# An antibody Fv against a charged, helical site on a DUF4351 protein

The site posed a problem of mixed chemistry: a cluster of arginines, a run of acidic side chains and exposed hydrophobic residues all lay on one largely helical surface. A binder had to accommodate both signs of charge while covering the nonpolar patches. The target was a DUF4351 domain-containing protein from Leptolyngbya sp. NIES-2104, possibly just one domain of it.

Target sequence: MLGLDFNQEPRAIREAKEEGREEGREVEAIAFVTRLLDRRLGQELSESLRSRLSTLPLPLLEDLGEALLDFTTVSDLEQWLAEHS

Starting Fv: VH: EVQLVQSGAEVKKPGESLKISCKGSGYSSTTSPNGWVRQMPGKGLEWMGFIKLALLDTNYAPSFQGQVTISADKSISTAYLQWSSLKASDTAMYYCARRVKFTKGKIKYSWGQGTLVTVSS VL: DIQMTQSPSSLSASVGDRVTITCRASQSVEILLAWYQQKPGKAPKLLIYAASNLLSGVPSRFSGSGSGTDFTLTISSLQPEDFATYYCQQLLIGPFTFGQGTKVEIK

Predicted starting complex, target first:
Amino acid sequence: MLGLDFNQEPRAIREAKEEGREEGREVEAIAFVTRLLDRRLGQELSESLRSRLSTLPLPLLEDLGEALLDFTTVSDLEQWLAEHS
Amino acid sequence: EVQLVQSGAEVKKPGESLKISCKGSGYSSTTSPNGWVRQMPGKGLEWMGFIKLALLDTNYAPSFQGQVTISADKSISTAYLQWSSLKASDTAMYYCARRVKFTKGKIKYSWGQGTLVTVSS
Amino acid sequence: DIQMTQSPSSLSASVGDRVTITCRASQSVEILLAWYQQKPGKAPKLLIYAASNLLSGVPSRFSGSGSGTDFTLTISSLQPEDFATYYCQQLLIGPFTFGQGTKVEIK
């Protein structure tokens, strides 16, 4: 679901861009997963939950993107986060 | 592999009750929803609702809320769809479906073979 | 509820034709859109999930595209076994509604 990849520039340029792109991918992934959760759960997430999501590394954000398909309440998200801290 | 086996076809009269089943095998996750889909003769697919087997919590499409009961027995990995009083308009094929987790980025739904319910006088 | 509208409702095509089916959501479903094939008397078969991901074992002539509200299923060169009814389904917000279906028939 969250599999953006950049790998088509000359090596020297690609290496410099990849550091910036990894940070951009994390920012984009957080924004995307947060948007899906807001829509899925029918409410904006609390600041505490948003802050918690912003600390997740990309692999966990990808896992969360799959897991949220089973969520029906905010409690489902809270439980998932507790299990993956 | 994941397999969903539904109970056999039913022929009923209006006013009778009915409970049909969907038994799963090959699953390892109790959190995956078991969903129900109606298809009236010659018509399209209609999402009815689902039940999560872990806590048996349900969610219904608004048009089916109060019209059917979705339940489950997680000890035998079986979900149920139930009517207390059938109507002729309940004549349809009923499918169950369950999502199976795969490696990242892949989702698969497993579907039962369908249960034909015929309600006529 | 999110309404899913498919176009066309039916079409007639010949083997070898390129077939395009569209699905429009009444509000954004992001990429959480699936495409199914159904033949008479059979359960639906998943073809594409997350708008564009082809399920393993599905022929490469099938492809999906789109995001937000507008989605397309394309069959690049129609084969005899592709005559069926096709459905889209959104999977973002319950109830997880289907489109009304598109019947693809032999011309």

All structures and changes in binding were computed predictions, and none was checked by experiment. Residues were numbered sequentially along each chain, not by an antibody scheme. Each candidate was made from, and compared with, the best design so far.

## 1. Light-chain p.Leu32Ile

The light-chain mutation p.Leu32Ile was predicted to strengthen binding and was kept. In CDR-L1, leucine had rested against target Leu36 and Leu69, whereas isoleucine reached only Leu36. Elsewhere, heavy-chain Lys101 gained a salt bridge to target Glu66, so the benefit may have been indirect.

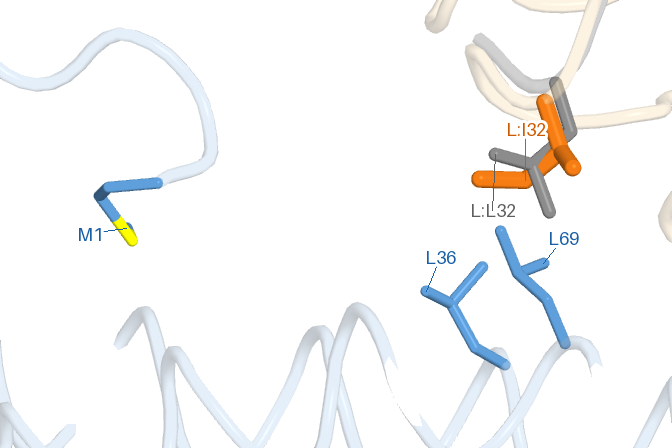
Light-chain p.Leu32Ile, with the old side chain in gray, the new one in orange, and target Met1, Leu36 and Leu69 in blue. Throughout, dashed lines are the polar contacts of just the one model drawn; the text goes by what most predictions agree on, which may be fewer bonds.

## 2. Light-chain p.Gly94Leu

Predicted binding improved with light-chain p.Gly94Leu, which was carried forward. This CDR-L3 glycine had made no lasting contact with the target, and leucine just grazed target Thr72. A little extra nonpolar coverage or a less flexible loop could have helped.

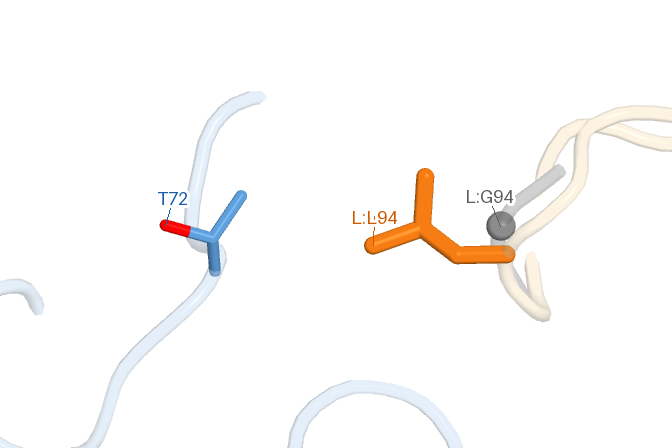
Light-chain p.Gly94Leu beside target Thr72.

## 3. Light-chain p.Ile93Phe

Light-chain p.Ile93Phe was predicted to weaken binding greatly and was discarded. Both side chains lay against target Arg39, but with phenylalanine in CDR-L3 the Fv shifted. Light-chain Leu92 lost its packing against that arginine, and light-chain Glu30 moved its packing from target Arg35 to Arg39, forming a salt bridge there. The bulky ring apparently fitted only by disturbing its neighbours.

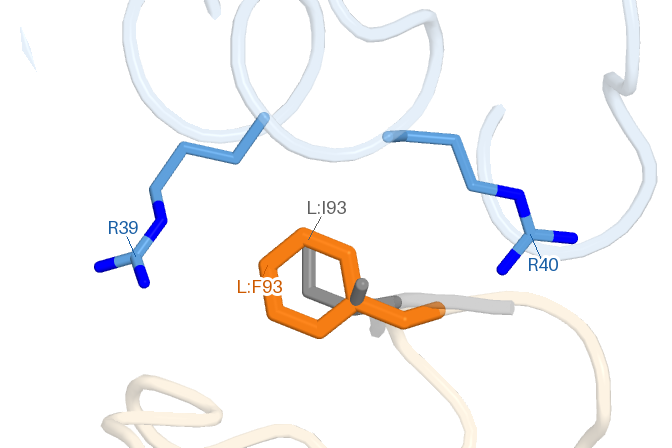
Light-chain p.Ile93Phe with target Arg39 and Arg40.

## 4. Heavy-chain p.Lys52Val

The candidate carrying heavy-chain p.Lys52Val was predicted to impair binding severely and was dropped. From CDR-H2, lysine had formed a salt bridge with target Asp76 and hydrogen bonds to target Thr72 and the Asp70 backbone. With valine, the Fv could not be placed reliably. A short, nonpolar side chain could supply none of those bonds, which probably explained the loss.

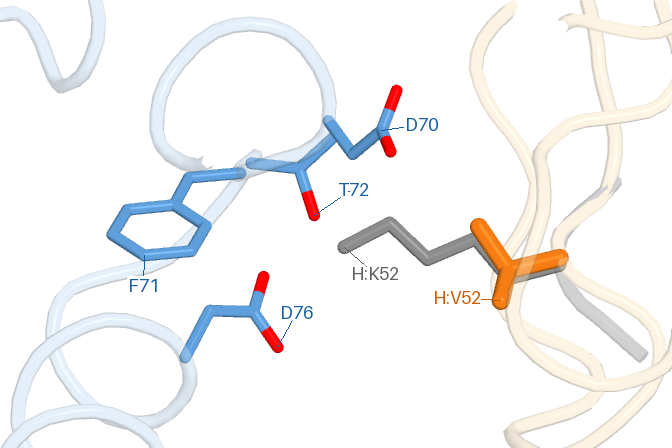
Heavy-chain p.Lys52Val with target Asp70, Phe71, Thr72 and Asp76.

## 5. Heavy-chain p.Ile107Tyr

Heavy-chain p.Ile107Tyr was predicted to improve binding, and this candidate became the best design so far. Before and after the mutation, this CDR-H3 residue only brushed target Leu69. Tyrosine offered a broader surface, but the contacts did not account for the gain.

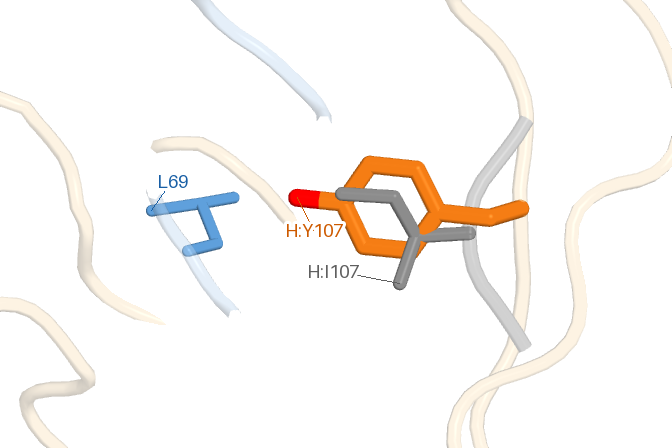
Heavy-chain p.Ile107Tyr near target Leu69.

## 6. Heavy-chain p.Ser32Arg and light-chain p.Phe96Tyr

Together, heavy-chain p.Ser32Arg and light-chain p.Phe96Tyr were predicted to weaken binding sharply, and neither was kept. In CDR-H1, serine had scarcely reached target Asp70, while arginine lay against it and formed a salt bridge. In CDR-L3, tyrosine preserved the packing against target Arg40 and added a hydrogen bond to it. These seemingly favorable contacts left the result unexplained, and neither mutation could be blamed alone.

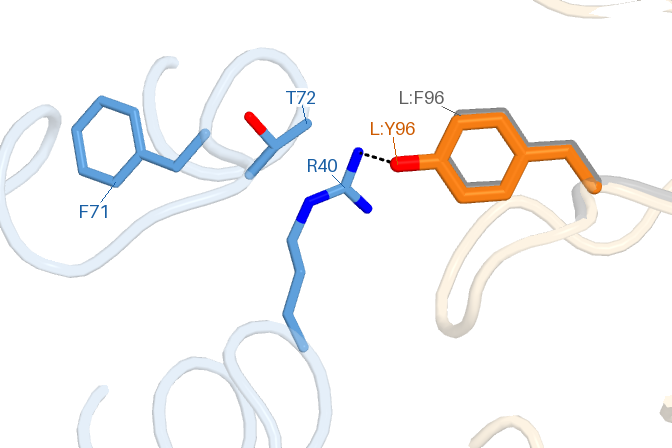
Light-chain p.Phe96Tyr with target Arg40, Phe71 and Thr72.

## 7. Light-chain p.Glu30Asp

Shortening a CDR-L1 side chain through light-chain p.Glu30Asp was predicted to impair binding, so glutamate stayed. Aspartate retained the salt bridge to target Arg35 and the contact with target Leu36, but no longer packed against the arginine. Glutamate's extra methylene therefore seemed to contribute something that charge alone did not.

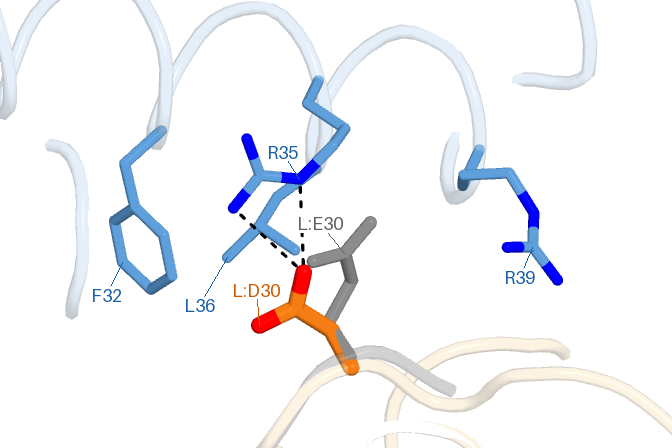
Light-chain p.Glu30Asp among target Phe32, Arg35, Leu36 and Arg39.

## 8. Light-chain p.Glu30Gln and p.Leu92Phe

Combining light-chain p.Glu30Gln and p.Leu92Phe was predicted to weaken binding greatly, and the pair was rejected. No dependable model of the complex emerged. Glutamine removed the charge that had paired with target Arg35, while phenylalanine enlarged a CDR-L3 residue that had nestled against target Leu36 and Arg39. Lost attraction, crowding or both could have been responsible.

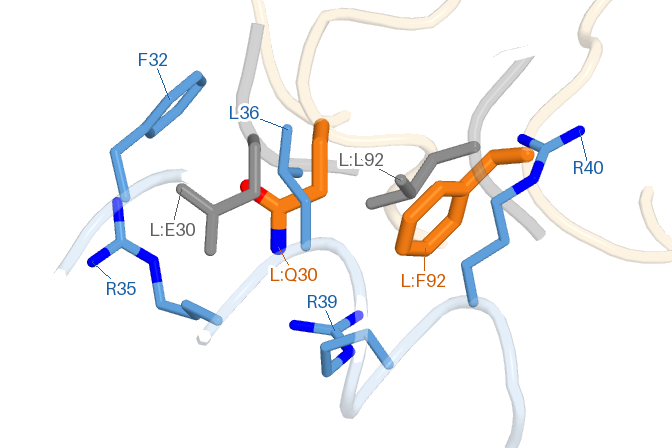
Light-chain p.Glu30Gln and p.Leu92Phe with target Phe32, Arg35, Leu36, Arg39 and Arg40.

## 9. Light-chain p.Ile93Leu

Light-chain p.Ile93Leu was predicted to leave binding about the same and was not adopted. Leucine covered target Arg39 as isoleucine had, although light-chain Leu92 lost its packing against target Leu36 and its backbone hydrogen bond to target Arg40. The position seemed to tolerate another aliphatic residue of equal size much better than an aromatic ring.

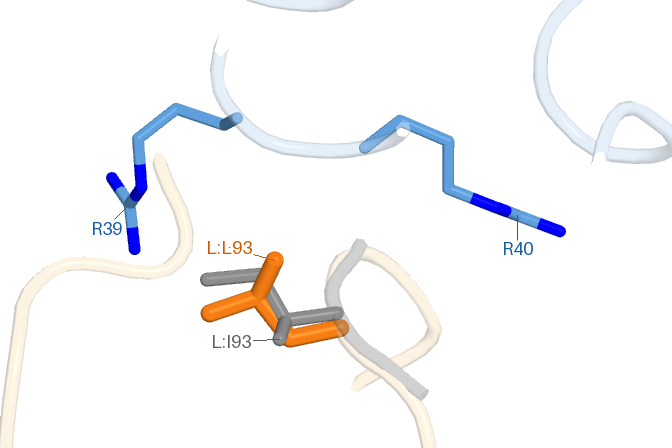
Light-chain p.Ile93Leu beside target Arg39 and Arg40.

## 10. Light-chain p.Glu30Arg and p.Leu91Gly

With light-chain p.Glu30Arg and p.Leu91Gly, predicted binding weakened drastically, and both were set aside. The position of the Fv became uncertain. Arginine put a positive charge where glutamate had paired with target Arg35, suggesting repulsion. Light-chain Leu91 had hydrogen-bonded to target Arg40 through its backbone, which glycine could also do in principle, though it might have loosened CDR-L3. The two effects were not separated.

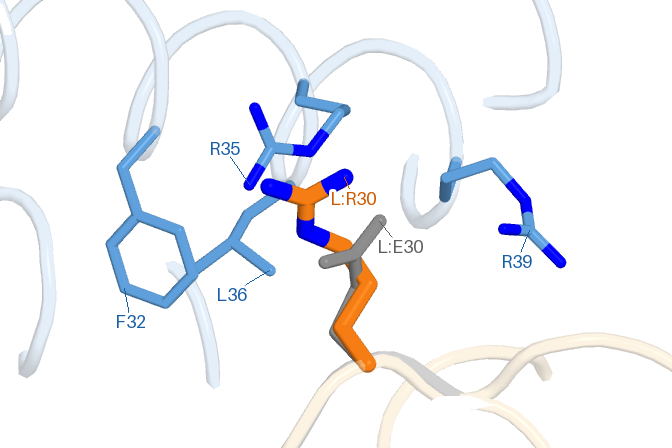
Light-chain p.Glu30Arg with target Phe32, Arg35, Leu36 and Arg39.

## 11. Heavy-chain p.Arg99Leu and p.Gly105Ser

The heavy-chain mutations p.Arg99Leu and p.Gly105Ser, both in CDR-H3, were predicted to impair binding severely and were dropped. Arginine had formed a salt bridge with target Asp70 and a hydrogen bond to the backbone of target Glu66, while glycine's backbone had also bonded to Glu66. The candidate gave no trustworthy binding geometry. Leucine could not replace the charged contact, and serine may have strained the loop, but their separate costs remained unknown.

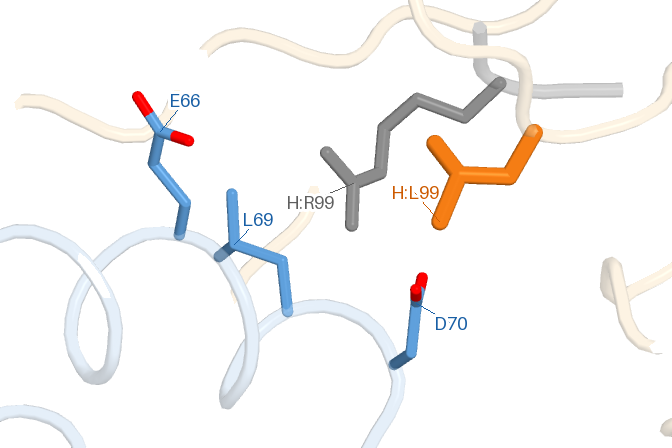
Heavy-chain p.Arg99Leu with target Glu66, Leu69 and Asp70.

## 12. Light-chain p.Leu92Val

Light-chain p.Leu92Val was predicted to weaken binding greatly, so leucine was retained. It had packed against target Leu36 and Arg39 while its backbone hydrogen-bonded to target Arg40. With valine, the complex could not be modelled with confidence. Being shorter and branched nearer the backbone, valine probably could not span the same patch.

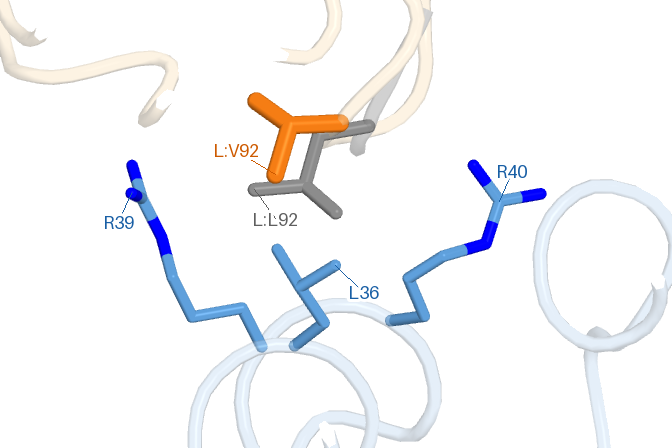
Light-chain p.Leu92Val with target Leu36, Arg39 and Arg40.

## 13. Heavy-chain p.Asp57Asn

Neutralizing a CDR-H2 charge through heavy-chain p.Asp57Asn was predicted to impair binding heavily, and the mutation was discarded. Both residues made only glancing contact with target Thr72, yet the Fv moved on the target. Aspartate may have supported the loop's shape, but the direct contacts offered no explanation.

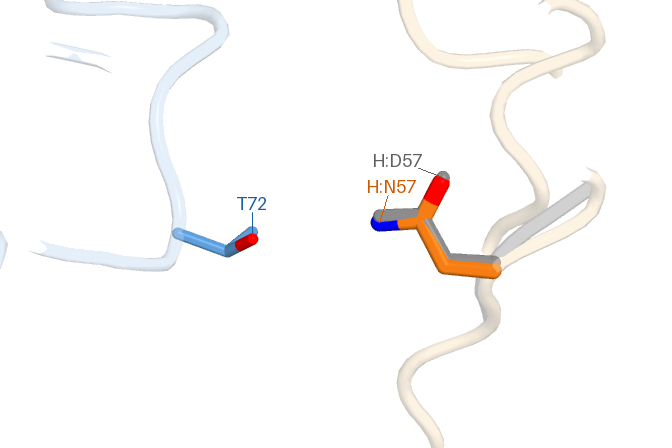
Heavy-chain p.Asp57Asn near target Thr72.

## 14. Light-chain p.Phe96Lys

Light-chain p.Phe96Lys left predicted binding essentially unchanged and was not carried forward. Phenylalanine had lain against target Arg40, whereas lysine brought a like charge near it and hydrogen-bonded to the backbone of target Leu69. The Fv shifted, bringing heavy-chain Asn59 against target Thr72 and light-chain Leu94 against target Arg40, but also putting heavy-chain Asp57 near the similarly charged target Asp76. Gains and repulsions may have cancelled.

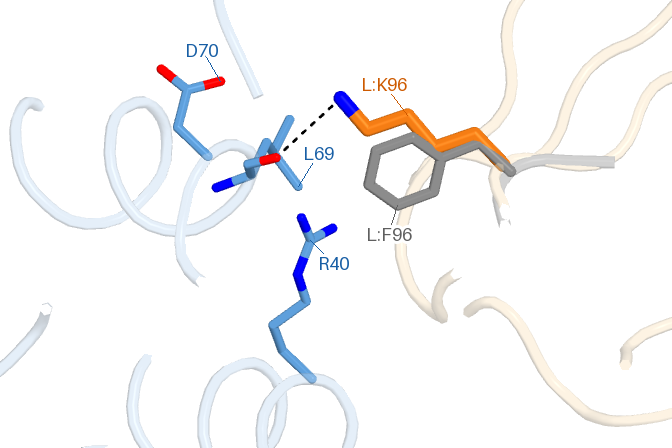
Light-chain p.Phe96Lys with target Arg40, Leu69 and Asp70.

## 15. Heavy-chain p.Ser32Pro and p.Phe50Leu

Heavy-chain p.Ser32Pro and p.Phe50Leu were jointly predicted to strengthen binding, and both were kept. Proline settled against target Asp70, which serine had hardly reached, and leucine in CDR-H2 maintained phenylalanine's contact with target Thr72. Heavy-chain Lys52, Lys101 and Tyr107 gained packing against target Thr72, Glu66 and Leu69, respectively. A stiffer CDR-H1 or a smaller CDR-H2 side chain may have allowed a closer fit, but neither mutation was tested alone.

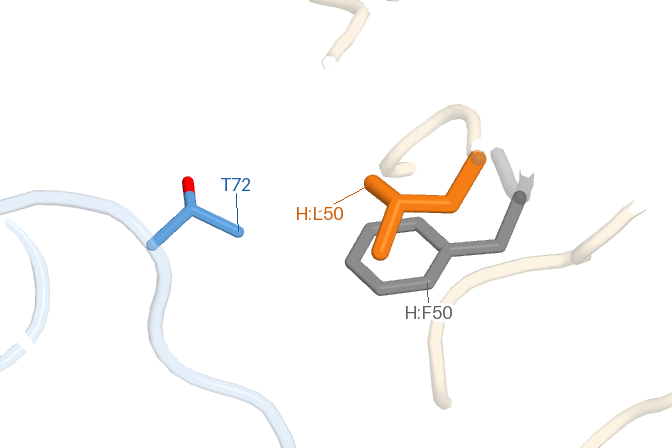
Heavy-chain p.Phe50Leu beside target Thr72.

## The final design and what the predictions favored

Candidate 15 was the best overall. It carried light-chain p.Leu32Ile and p.Gly94Leu with heavy-chain p.Ser32Pro, p.Phe50Leu and p.Ile107Tyr. Its interface was modelled with confidence, and it was predicted to bind far more strongly than the starting Fv.

Final Fv: VH: EVQLVQSGAEVKKPGESLKISCKGSGYSSTTPPNGWVRQMPGKGLEWMGLIKLALLDTNYAPSFQGQVTISADKSISTAYLQWSSLKASDTAMYYCARRVKFTKGKYKYSWGQGTLVTVSS VL: DIQMTQSPSSLSASVGDRVTITCRASQSVEIILAWYQQKPGKAPKLLIYAASNLLSGVPSRFSGSGSGTDFTLTISSLQPEDFATYYCQQLLILPFTFGQGTKVEIK

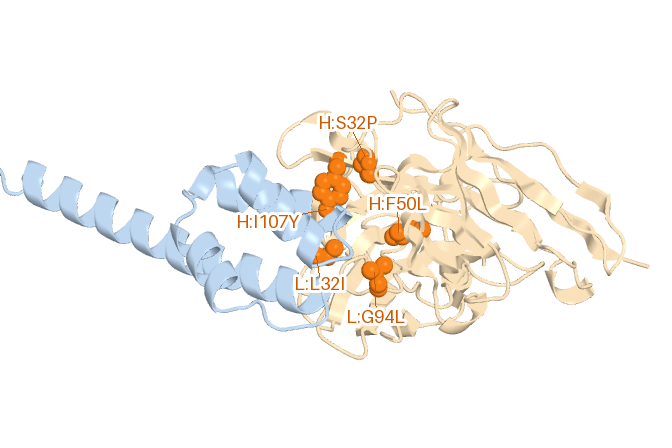
The whole final complex, with the target in pale blue, the binder in pale orange, and side chains that differ from the start as orange spheres.

Against the target's acidic residues, the predictions favored long, positively charged side chains. Heavy-chain Lys52 paired with target Asp76, heavy-chain Arg99 with target Glu66 and Asp70, and heavy-chain Lys104 with target Glu62 and Asp63, although only Lys52 was probed alone. Around these salt bridges, heavy-chain Pro32 and Pro33 covered target Asp70, heavy-chain Leu50 and light-chain Leu94 met target Thr72, and heavy-chain Tyr107 and light-chain Ile32 covered target Leu69.

Against the target's arginine-rich helix, the predictions favored glutamate at light-chain position 30, apparently for both its charge and its reach toward target Arg35. Light-chain position 92 did best with leucine, position 93 accepted isoleucine or leucine, and the backbone at positions 91 and 92 hydrogen-bonded to target Arg40.

The predictions argued against shortening light-chain Glu30 or Leu92, placing phenylalanine at light-chain position 93, and removing the charge of heavy-chain Lys52 or Asp57. Extra polar bonds did not guarantee a gain. What they favored was preserving the existing charge pairs and refining the nonpolar fit around them.